Target, an HPr domain-containing protein from Bacillus taeanensis: MVYPKFKEEIKMKLEKHFVISEGFYTNRVFDFITLSKSVTSTITFYKDNMKANGKDMVRMMSLFLIVKKGDLISITAEGPNADAVLEEIITL

Starting binder, a nanobody: QVQLVESGGGLVQPGGRLRLSCAASGFTSSIPLMQWYRQSPGTERELVAAILISDGETDYGDSVKGRFTISRDNAKTTVYLEMNSLKPEDTATYYCSAFTRRGLYWGRGTQVTVSS

A model of the two together, with the target as the first chain:
């Protein structure tokens, strides 16, 4: 429900984190890209000073190629459904 | 049982061209995403090119854009890397990789040497 008026231009930008576990993410990176391409929200992955738009195959592969066990990955989602999108990404 | 086999590497002069092939066998389902990486001694592995097998969408590392082209055959079991305008800095072992829902697979590599 869009009400009251002063909320009508609020942009949703949410952030979640996860830590790389041993043997992690070769098969999940494909799912991250696929989900990112399927939604209109902007999904961005971060590690250290690197970032990758989830729709960009080369940047996503490059970011996840260098991850090690214990690395922190941050994910942002910006858009009307950012909460639901982030929850789906985390459960992948 | 699953295999990725690279071929087509060799010695070439600067400005030359080569075509690498990667044949996939033993996979029980289609491979969603295939890639070419390269590595020189003393350096980190670098992603060169990627292709989404189902629709042919491609992407490239900045250092090879405009010079290299990744493609696939009609059967979607072989991917190619067409390398043009080769430079000495392209000298590396080139590896094929397959991202699948069951795991990440690597070939053994093929050597490309660009030298006068």
């Amino acid at each position: 429900m869009v009400y009251p008026k002063f909320k009508e231009e609020i942009k949703m930008k949410l952030e979640k984190h996860f830590v790389i576990s041993e043997g992690f993410y070769t098969n999940r990176v494909f799912d991250f890209i696929t989900l990112s391409k399927s939604v209109t929200s902007t999904i961005t992955f971060y590690k250290d000073n690197m970032k990758a738009n989830g729709k960009d195959m080369v940047r996503m592969m490059s970011l996840f190629l260098i991850v090690k066990k214990g690395d922190l990955i941050s994910i942002t989602a910006e858009g009307p459904n950012a909460d639901a999108v982030l929850e789906e990404i985390i459960t992948l | 049982q699953v295999q990725l086999v690279e071929s087509g590497g060799g010695l070439v002069q600067p400005g030359g061209r080569l075509r690498l092939s990667c044949a996939a066998s033993g996979f029980t389902s289609s491979i969603p995403l295939m890639q070419w990486y390269r590595q020189s001694p003393g350096t980190e592995r670098e992603l060169v090119a990627a292709i989404l097998i189902s629709d042919g969408e491609t992407d490239y590392g900045d250092s090879v854009k405009g010079r290299f082209t990744i493609s696939r055959d009609n059967a979607k079991t072989t991917v190619y890397l067409e390398m043009n305008s080769l430079k000495p800095e392209d000298t590396a072992t080139y590896y094929c990789s397959a991202f699948t829902r069951r795991g990440l697979y690597w070939g053994r590599g093929t050597q490309v040497t660009v030298s006068s």

The site is mostly helical. Target residues Phe30, Met57, Val58, Met61 and Leu65 form a hydrophobic patch, accompanied by polar Thr26 and Asn27 and charged Asp31, Lys37, Asp56 and Arg59. Numbering is sequential along each chain, with no antibody scheme.

All structures and binding changes here are computed, not measured. Each mutant is compared with its parent, the best design so far.

## Mutant 1: positions 32, 57 and 99

The combination Pro32Lys, Glu57Ser and Phe99Leu is worth a look, because it is predicted to impair binding. In the parent, Pro32 (CDR1) lies against target Phe30, Glu57 (CDR2) forms a salt bridge with target Lys37, and Phe99 (CDR3) covers target Thr26, Val29 and Met61. Serine cannot keep that bridge, but the mutant has no reliable pose, so the cause stays open.

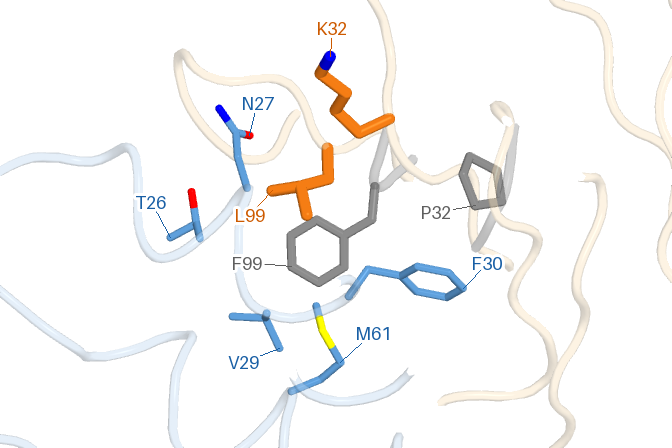
Phe99Leu and Pro32Lys near target Thr26, Phe30 and Met61, with old side chains gray, new ones orange and target residues blue. Each close-up shows one of several predicted models, with close polar atoms joined by dashes; the text counts only contacts that most of the models share.

## Mutant 2: positions 50 and 59

With Ala50Val and Asp59Ser in place, predicted binding is weaker than for the parent. In CDR2, Ala50 only grazes target Met57 and Val58, while Asp59 rests on both, close to the like charge of target Asp56. Removing that charge sounds helpful, but no dependable pose emerges to explain the decline.

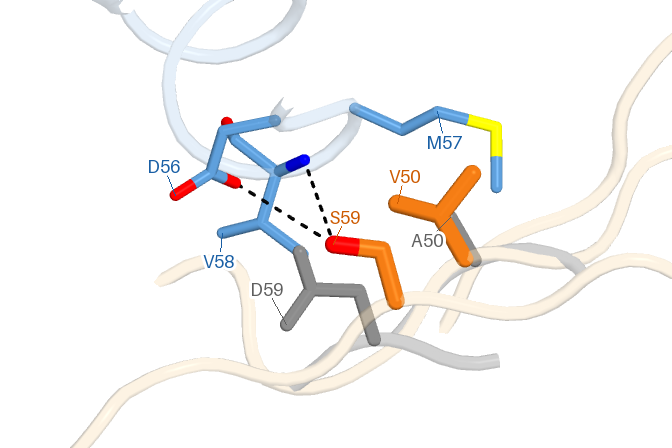
Asp59Ser and Ala50Val beside target Asp56, Met57 and Val58.

## Mutant 3: positions 50, 59 and 99

Three changes are made to the binder: Ala50Val, Asp59Ser and Phe99Leu. Predicted binding is essentially unchanged, and the parent stays. Val50 now rests against target Met57 and Val58, and Ser59 hydrogen-bonds to target Asp56 and the Val58 backbone. Leu99 loses target Val29 but gains Asn27 and Phe30. It is the only difference from mutant 2, so leucine appears to help in this background.

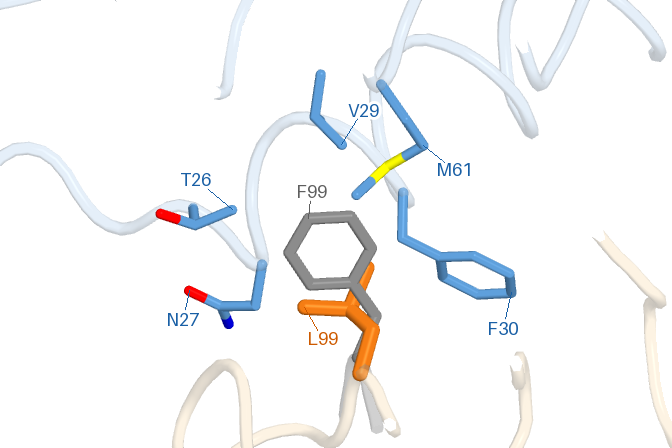
Phe99Leu among target Thr26, Asn27, Val29, Phe30 and Met61.

## Mutant 4: positions 32, 59 and 99

The set Pro32Lys, Asp59Ser and Phe99Leu deserves attention, because it improves predicted binding. Lys32 keeps the contact with target Phe30, and Leu99 lies on target Thr26 and Met61. Ser59 trades likely repulsion from target Asp56 for hydrogen bonds to that residue and the Val58 backbone. This is a plausible source of the gain, though it is not isolated. All three carry forward.

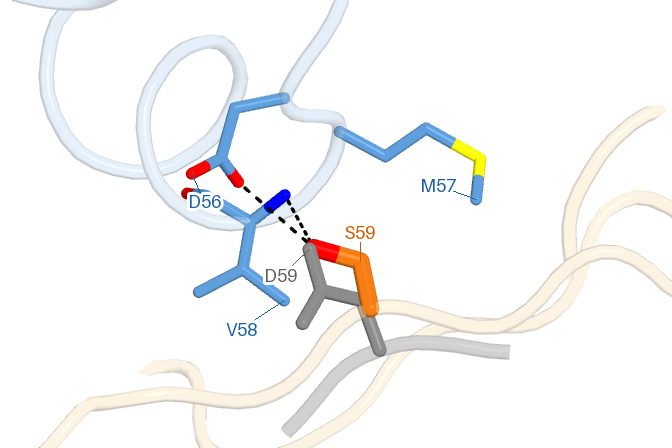
Asp59Ser beside target Asp56, Met57 and Val58.

## Mutant 5: positions 52 and 102

With Leu52Val and Arg102Lys in place, modelled binding is much weaker than for the parent. Leu52 (CDR2) spans target Phe30 and Met57, whereas Arg102 (CDR3) merely brushes target Asn27. Valine may be too short to span the pair, but with two mutations and no trustworthy pose, that remains a guess.

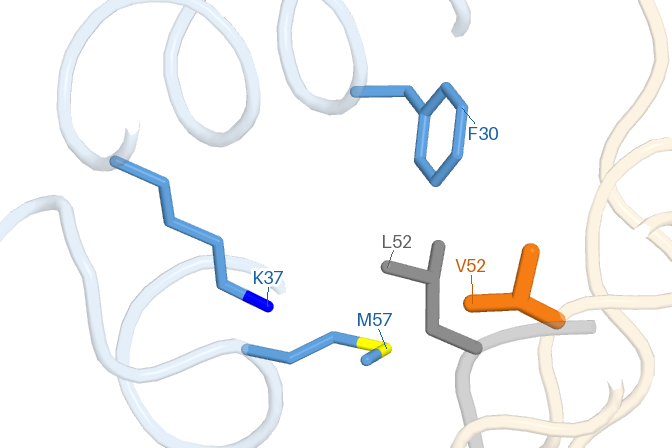
Leu52Val near target Phe30, Lys37 and Met57.

## Mutant 6: position 50

One change is made to the binder: Ala50Met. The predicted outcome is a steep decline. Alanine only just reaches target Met57 and Val58, and valine fitted there in mutant 3. The methionine mutant cannot be placed reliably, which suggests a gap too small for a long side chain.

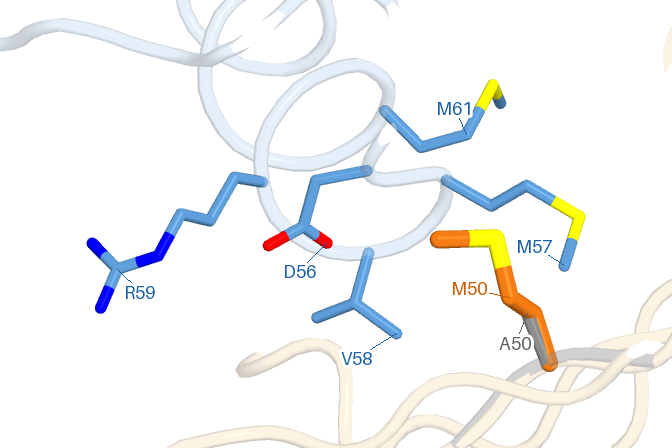
Ala50Met laid onto the parent's pose, near target Met57, Val58 and Met61.

## Mutant 7: position 33

Leu33Ala is worth a look, because it sharply impairs predicted binding. Leu33 (CDR1) sits against target Met61, and trimming it to a methyl group leaves no convincing pose. The likely lesson is that this hydrophobic contact helps anchor the binder.

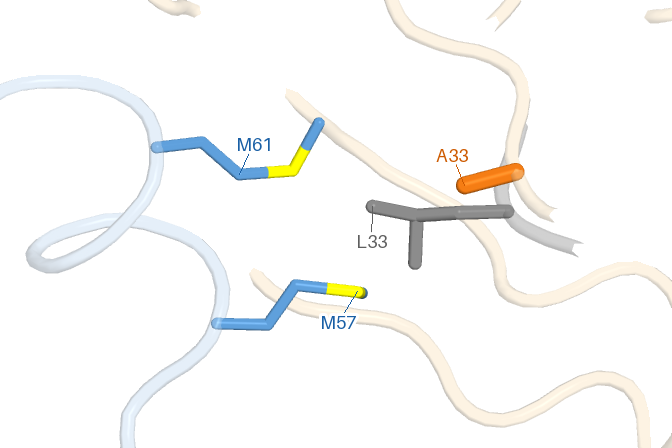
Leu33Ala beside target Met57 and Met61.

## Mutant 8: positions 33, 50 and 57

With Leu33Ile, Ala50Pro and Glu57Lys in place, expected binding is far weaker than for the parent. No pose is dependable, and each mutation is suspect. Isoleucine reshapes the contact with target Met61, proline may distort the strand facing target Met57 and Val58, and lysine puts a positive charge where Glu57 paired with target Lys37.

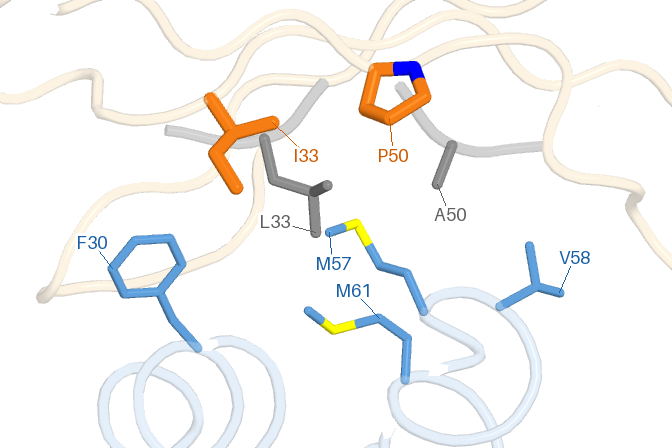
Leu33Ile and Ala50Pro near target Phe30, Met57, Val58 and Met61.

## Mutant 9: positions 35 and 57

Two changes are made to the binder: Gln35Met and Glu57Ser. The predicted outcome is an improvement, and both carry forward. Gln35 (CDR1) hardly reaches target Met61, while the nonpolar Met35 settles against it. Ser57 gives up the salt bridge to target Lys37 and most of the contact with target Met57. The bridge is evidently dispensable here, perhaps because the new packing compensates.

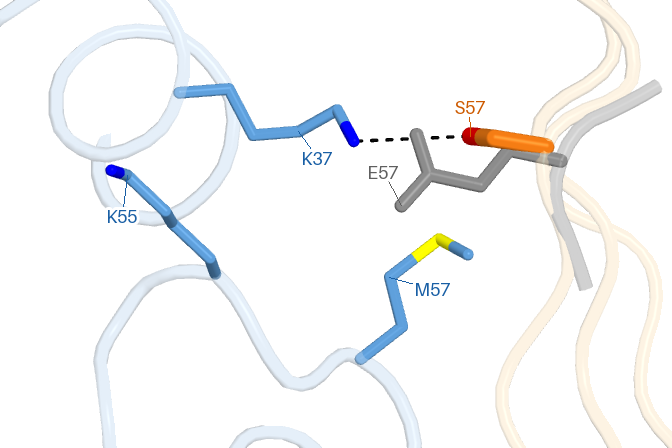
Glu57Ser near target Lys37, Lys55 and Met57.

## Mutant 10: positions 35, 52 and 59

The combination Met35Gln, Leu52Met and Ser59Asp merits a look, because it impairs predicted binding. Gln35 withdraws from target Met61. Asp59 hydrogen-bonds to the target backbone at Met57 and Val58, but again brings a negative charge near target Asp56. Met52 keeps leucine's partners, target Phe30, Lys37 and Met57, and binder Leu104 gains target Thr26. The contacts point toward the two reversions as the cost.

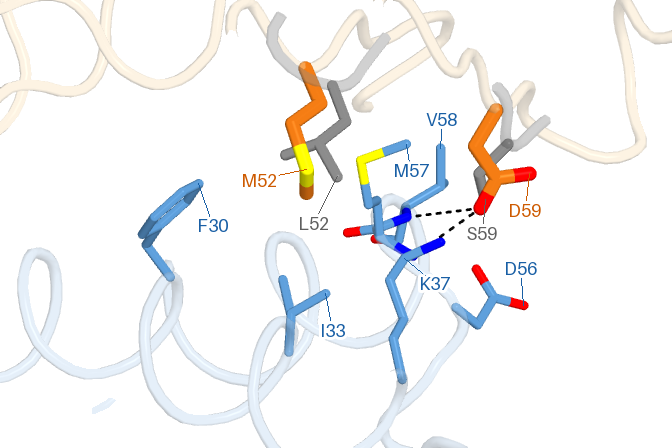
Ser59Asp and Leu52Met near target Phe30, Lys37, Asp56 and Met57.

## Mutant 11: position 57

With Ser57Arg in place, predicted binding is much weaker than for the parent. Ser57 sits lightly beside target Lys37 and Met57, and the arginine mutant yields no reliable pose. Glutamate and serine are both tolerated here, so repulsion from target Lys37 is a reasonable inference, consistent with the lysine in mutant 8.

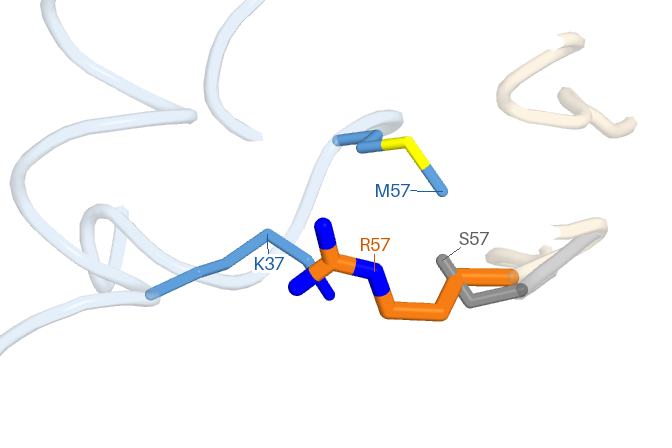
Ser57Arg laid onto the parent's pose, beside target Lys37 and Met57.

## Mutant 12: positions 33, 58 and 101

The binder receives Leu33Phe, Thr58Ser and Arg101Leu. The predicted outcome is a decline. Leu33 lies on target Met57 and Met61, whereas Phe33 leaves Met61 for target Phe30 and Ile33. Binder position 58 still only skims target Met57, and position 101 keeps its backbone hydrogen bond to target Asn27. Losing Met61 may matter, although Leu101 also removes a charge that paired with target Asp31 in the starting design.

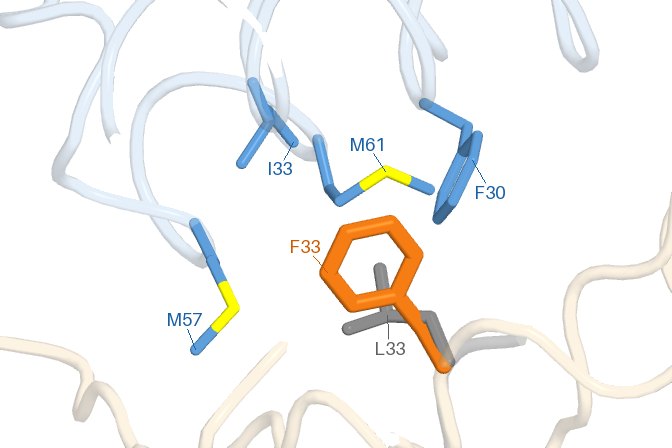
Leu33Phe among target Phe30, Ile33, Met57 and Met61.

## Mutant 13: position 52

Leu52Met alone is worth examining, because it improves predicted binding. Methionine touches the same target residues as leucine, Phe30, Lys37 and Met57, while binder Leu33 gains a contact with Phe30. The flexible, unbranched side chain may let this cluster settle more snugly. Met52 carries forward, and the result supports blaming the reversions in mutant 10.

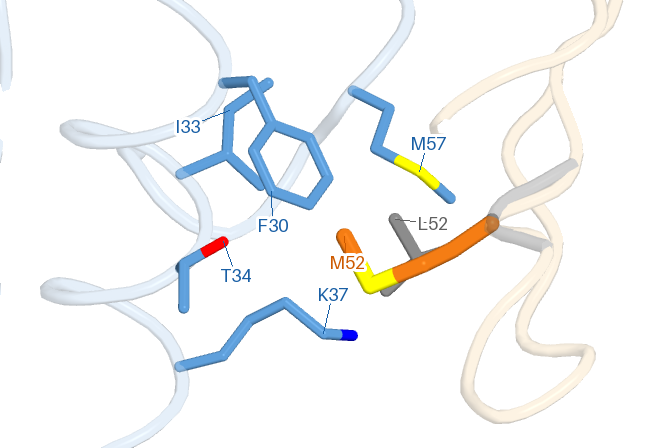
Leu52Met near target Phe30, Lys37 and Met57.

## Mutant 14: positions 33, 99 and 104

With Leu33Phe, Leu99Arg and Leu104Asn in place, modelled binding is weaker than for the parent. Phe33 again leaves target Met61. Arg99 loses target Thr26 and Met61 while gaining Phe30, and Asn104 exchanges packing on target Thr26 and Leu65 for a hydrogen bond to Asn27.

Elsewhere, binder Met35 and Ala50 gain contacts, but Lys32 and Met52 lose target Phe30, and Tyr37 loses target Leu65. The polar replacements probably suit this hydrophobic surface poorly, though no single mutation can be blamed.

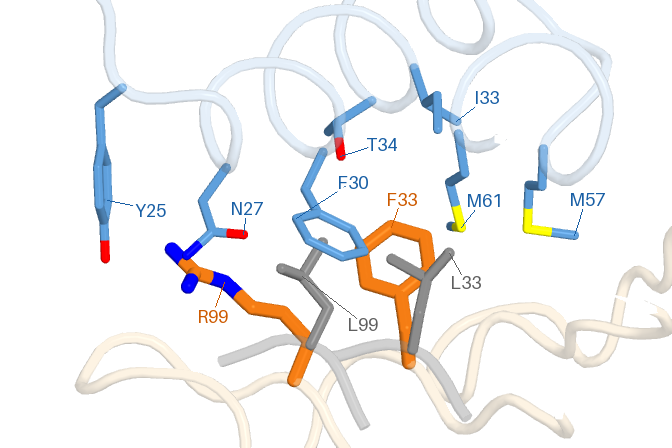
Leu33Phe and Leu99Arg near target Asn27, Phe30, Ile33 and Met61.

## Mutant 15: positions 32, 50 and 103

Three changes are made to the binder: Lys32Leu, Ala50Val and Gly103Ser. The predicted outcome is an improvement, and all three are kept. Leu32 meets target Phe30 as lysine did, but without a charge, and Val50 closes the gap to target Met57 and Val58. Position 103 has no consistent target contact either way. Better hydrophobic packing is the likely reason, although Val50 appeared in mutants 2 and 3 without a net gain.

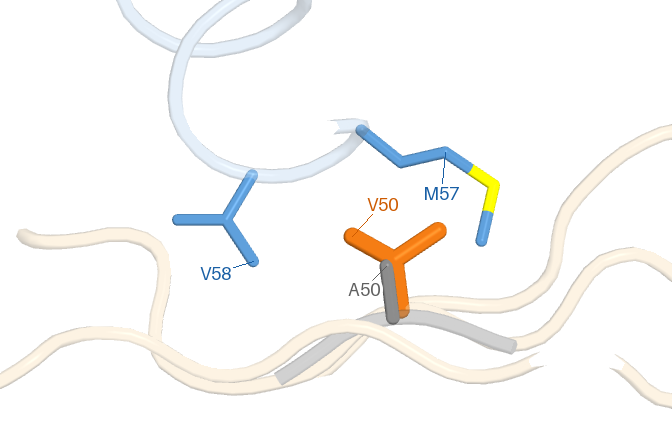
Ala50Val beside target Met57 and Val58.

## Mutant 16: position 32

Leu32Ile is worth a look, because it greatly impairs predicted binding. Both isomers lie against target Phe30, so the contacts do not explain the drop. Isoleucine's branching next to the backbone may disturb CDR1, a reminder that equal size does not make residues interchangeable.

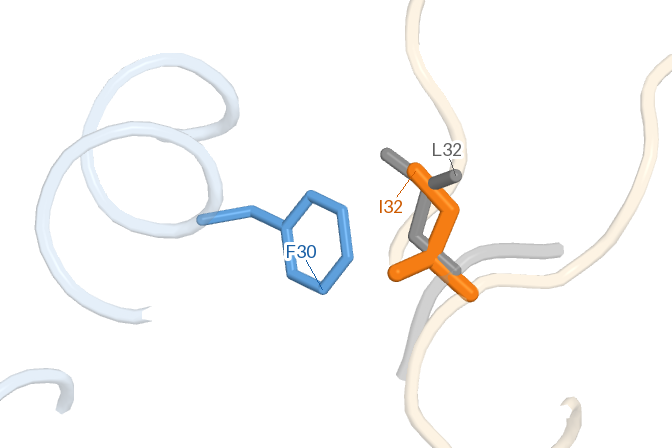
Leu32Ile beside target Phe30.

## What this target wants

The best design is mutant 15: QVQLVESGGGLVQPGGRLRLSCAASGFTSSILLMMWYRQSPGTERELVAVIMISDGSTSYGDSVKGRFTISRDNAKTTVYLEMNSLKPEDTATYYCSALTRRSLYWGRGTQVTVSS

It carries Pro32Leu, Gln35Met, Ala50Val, Leu52Met, Glu57Ser, Asp59Ser, Phe99Leu and Gly103Ser. Its interface is modelled with confidence, and its predicted binding is far better than at the start.

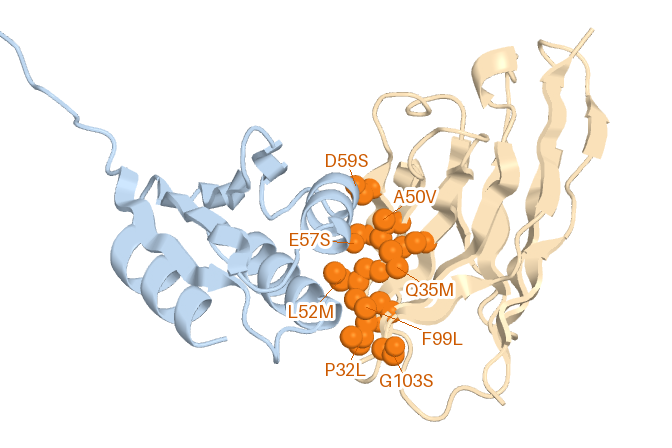
The final complex, with the target pale blue, the binder pale orange and side chains that differ from the start as orange spheres.

The predictions favor well-fitted, mostly aliphatic side chains over the hydrophobic patch. Binder Leu32, Leu33 and Met52 surround target Phe30, while Leu33, Met35 and framework Leu47 cover target Met61. Binder Val50 fits against target Met57 and Val58, Tyr37 against target Leu65, and Leu99 against target Thr26 and Asn27.

Around the patch, they favor small hydrogen-bonding groups and complementary charges. In the final model, binder Ser57 bonds to target Lys37, and Ser59 to target Asp56 and the neighboring backbone. Binder Asp62 pairs with target Arg59, and Arg101 with target Asp31.

The clearest things to avoid in the binder are isoleucine at 32, alanine at 33, methionine at 50 and arginine at 57. Combined mutations also argue, less firmly, against phenylalanine at 33, valine at 52, aspartate at 59 and polar replacements at 99 and 104.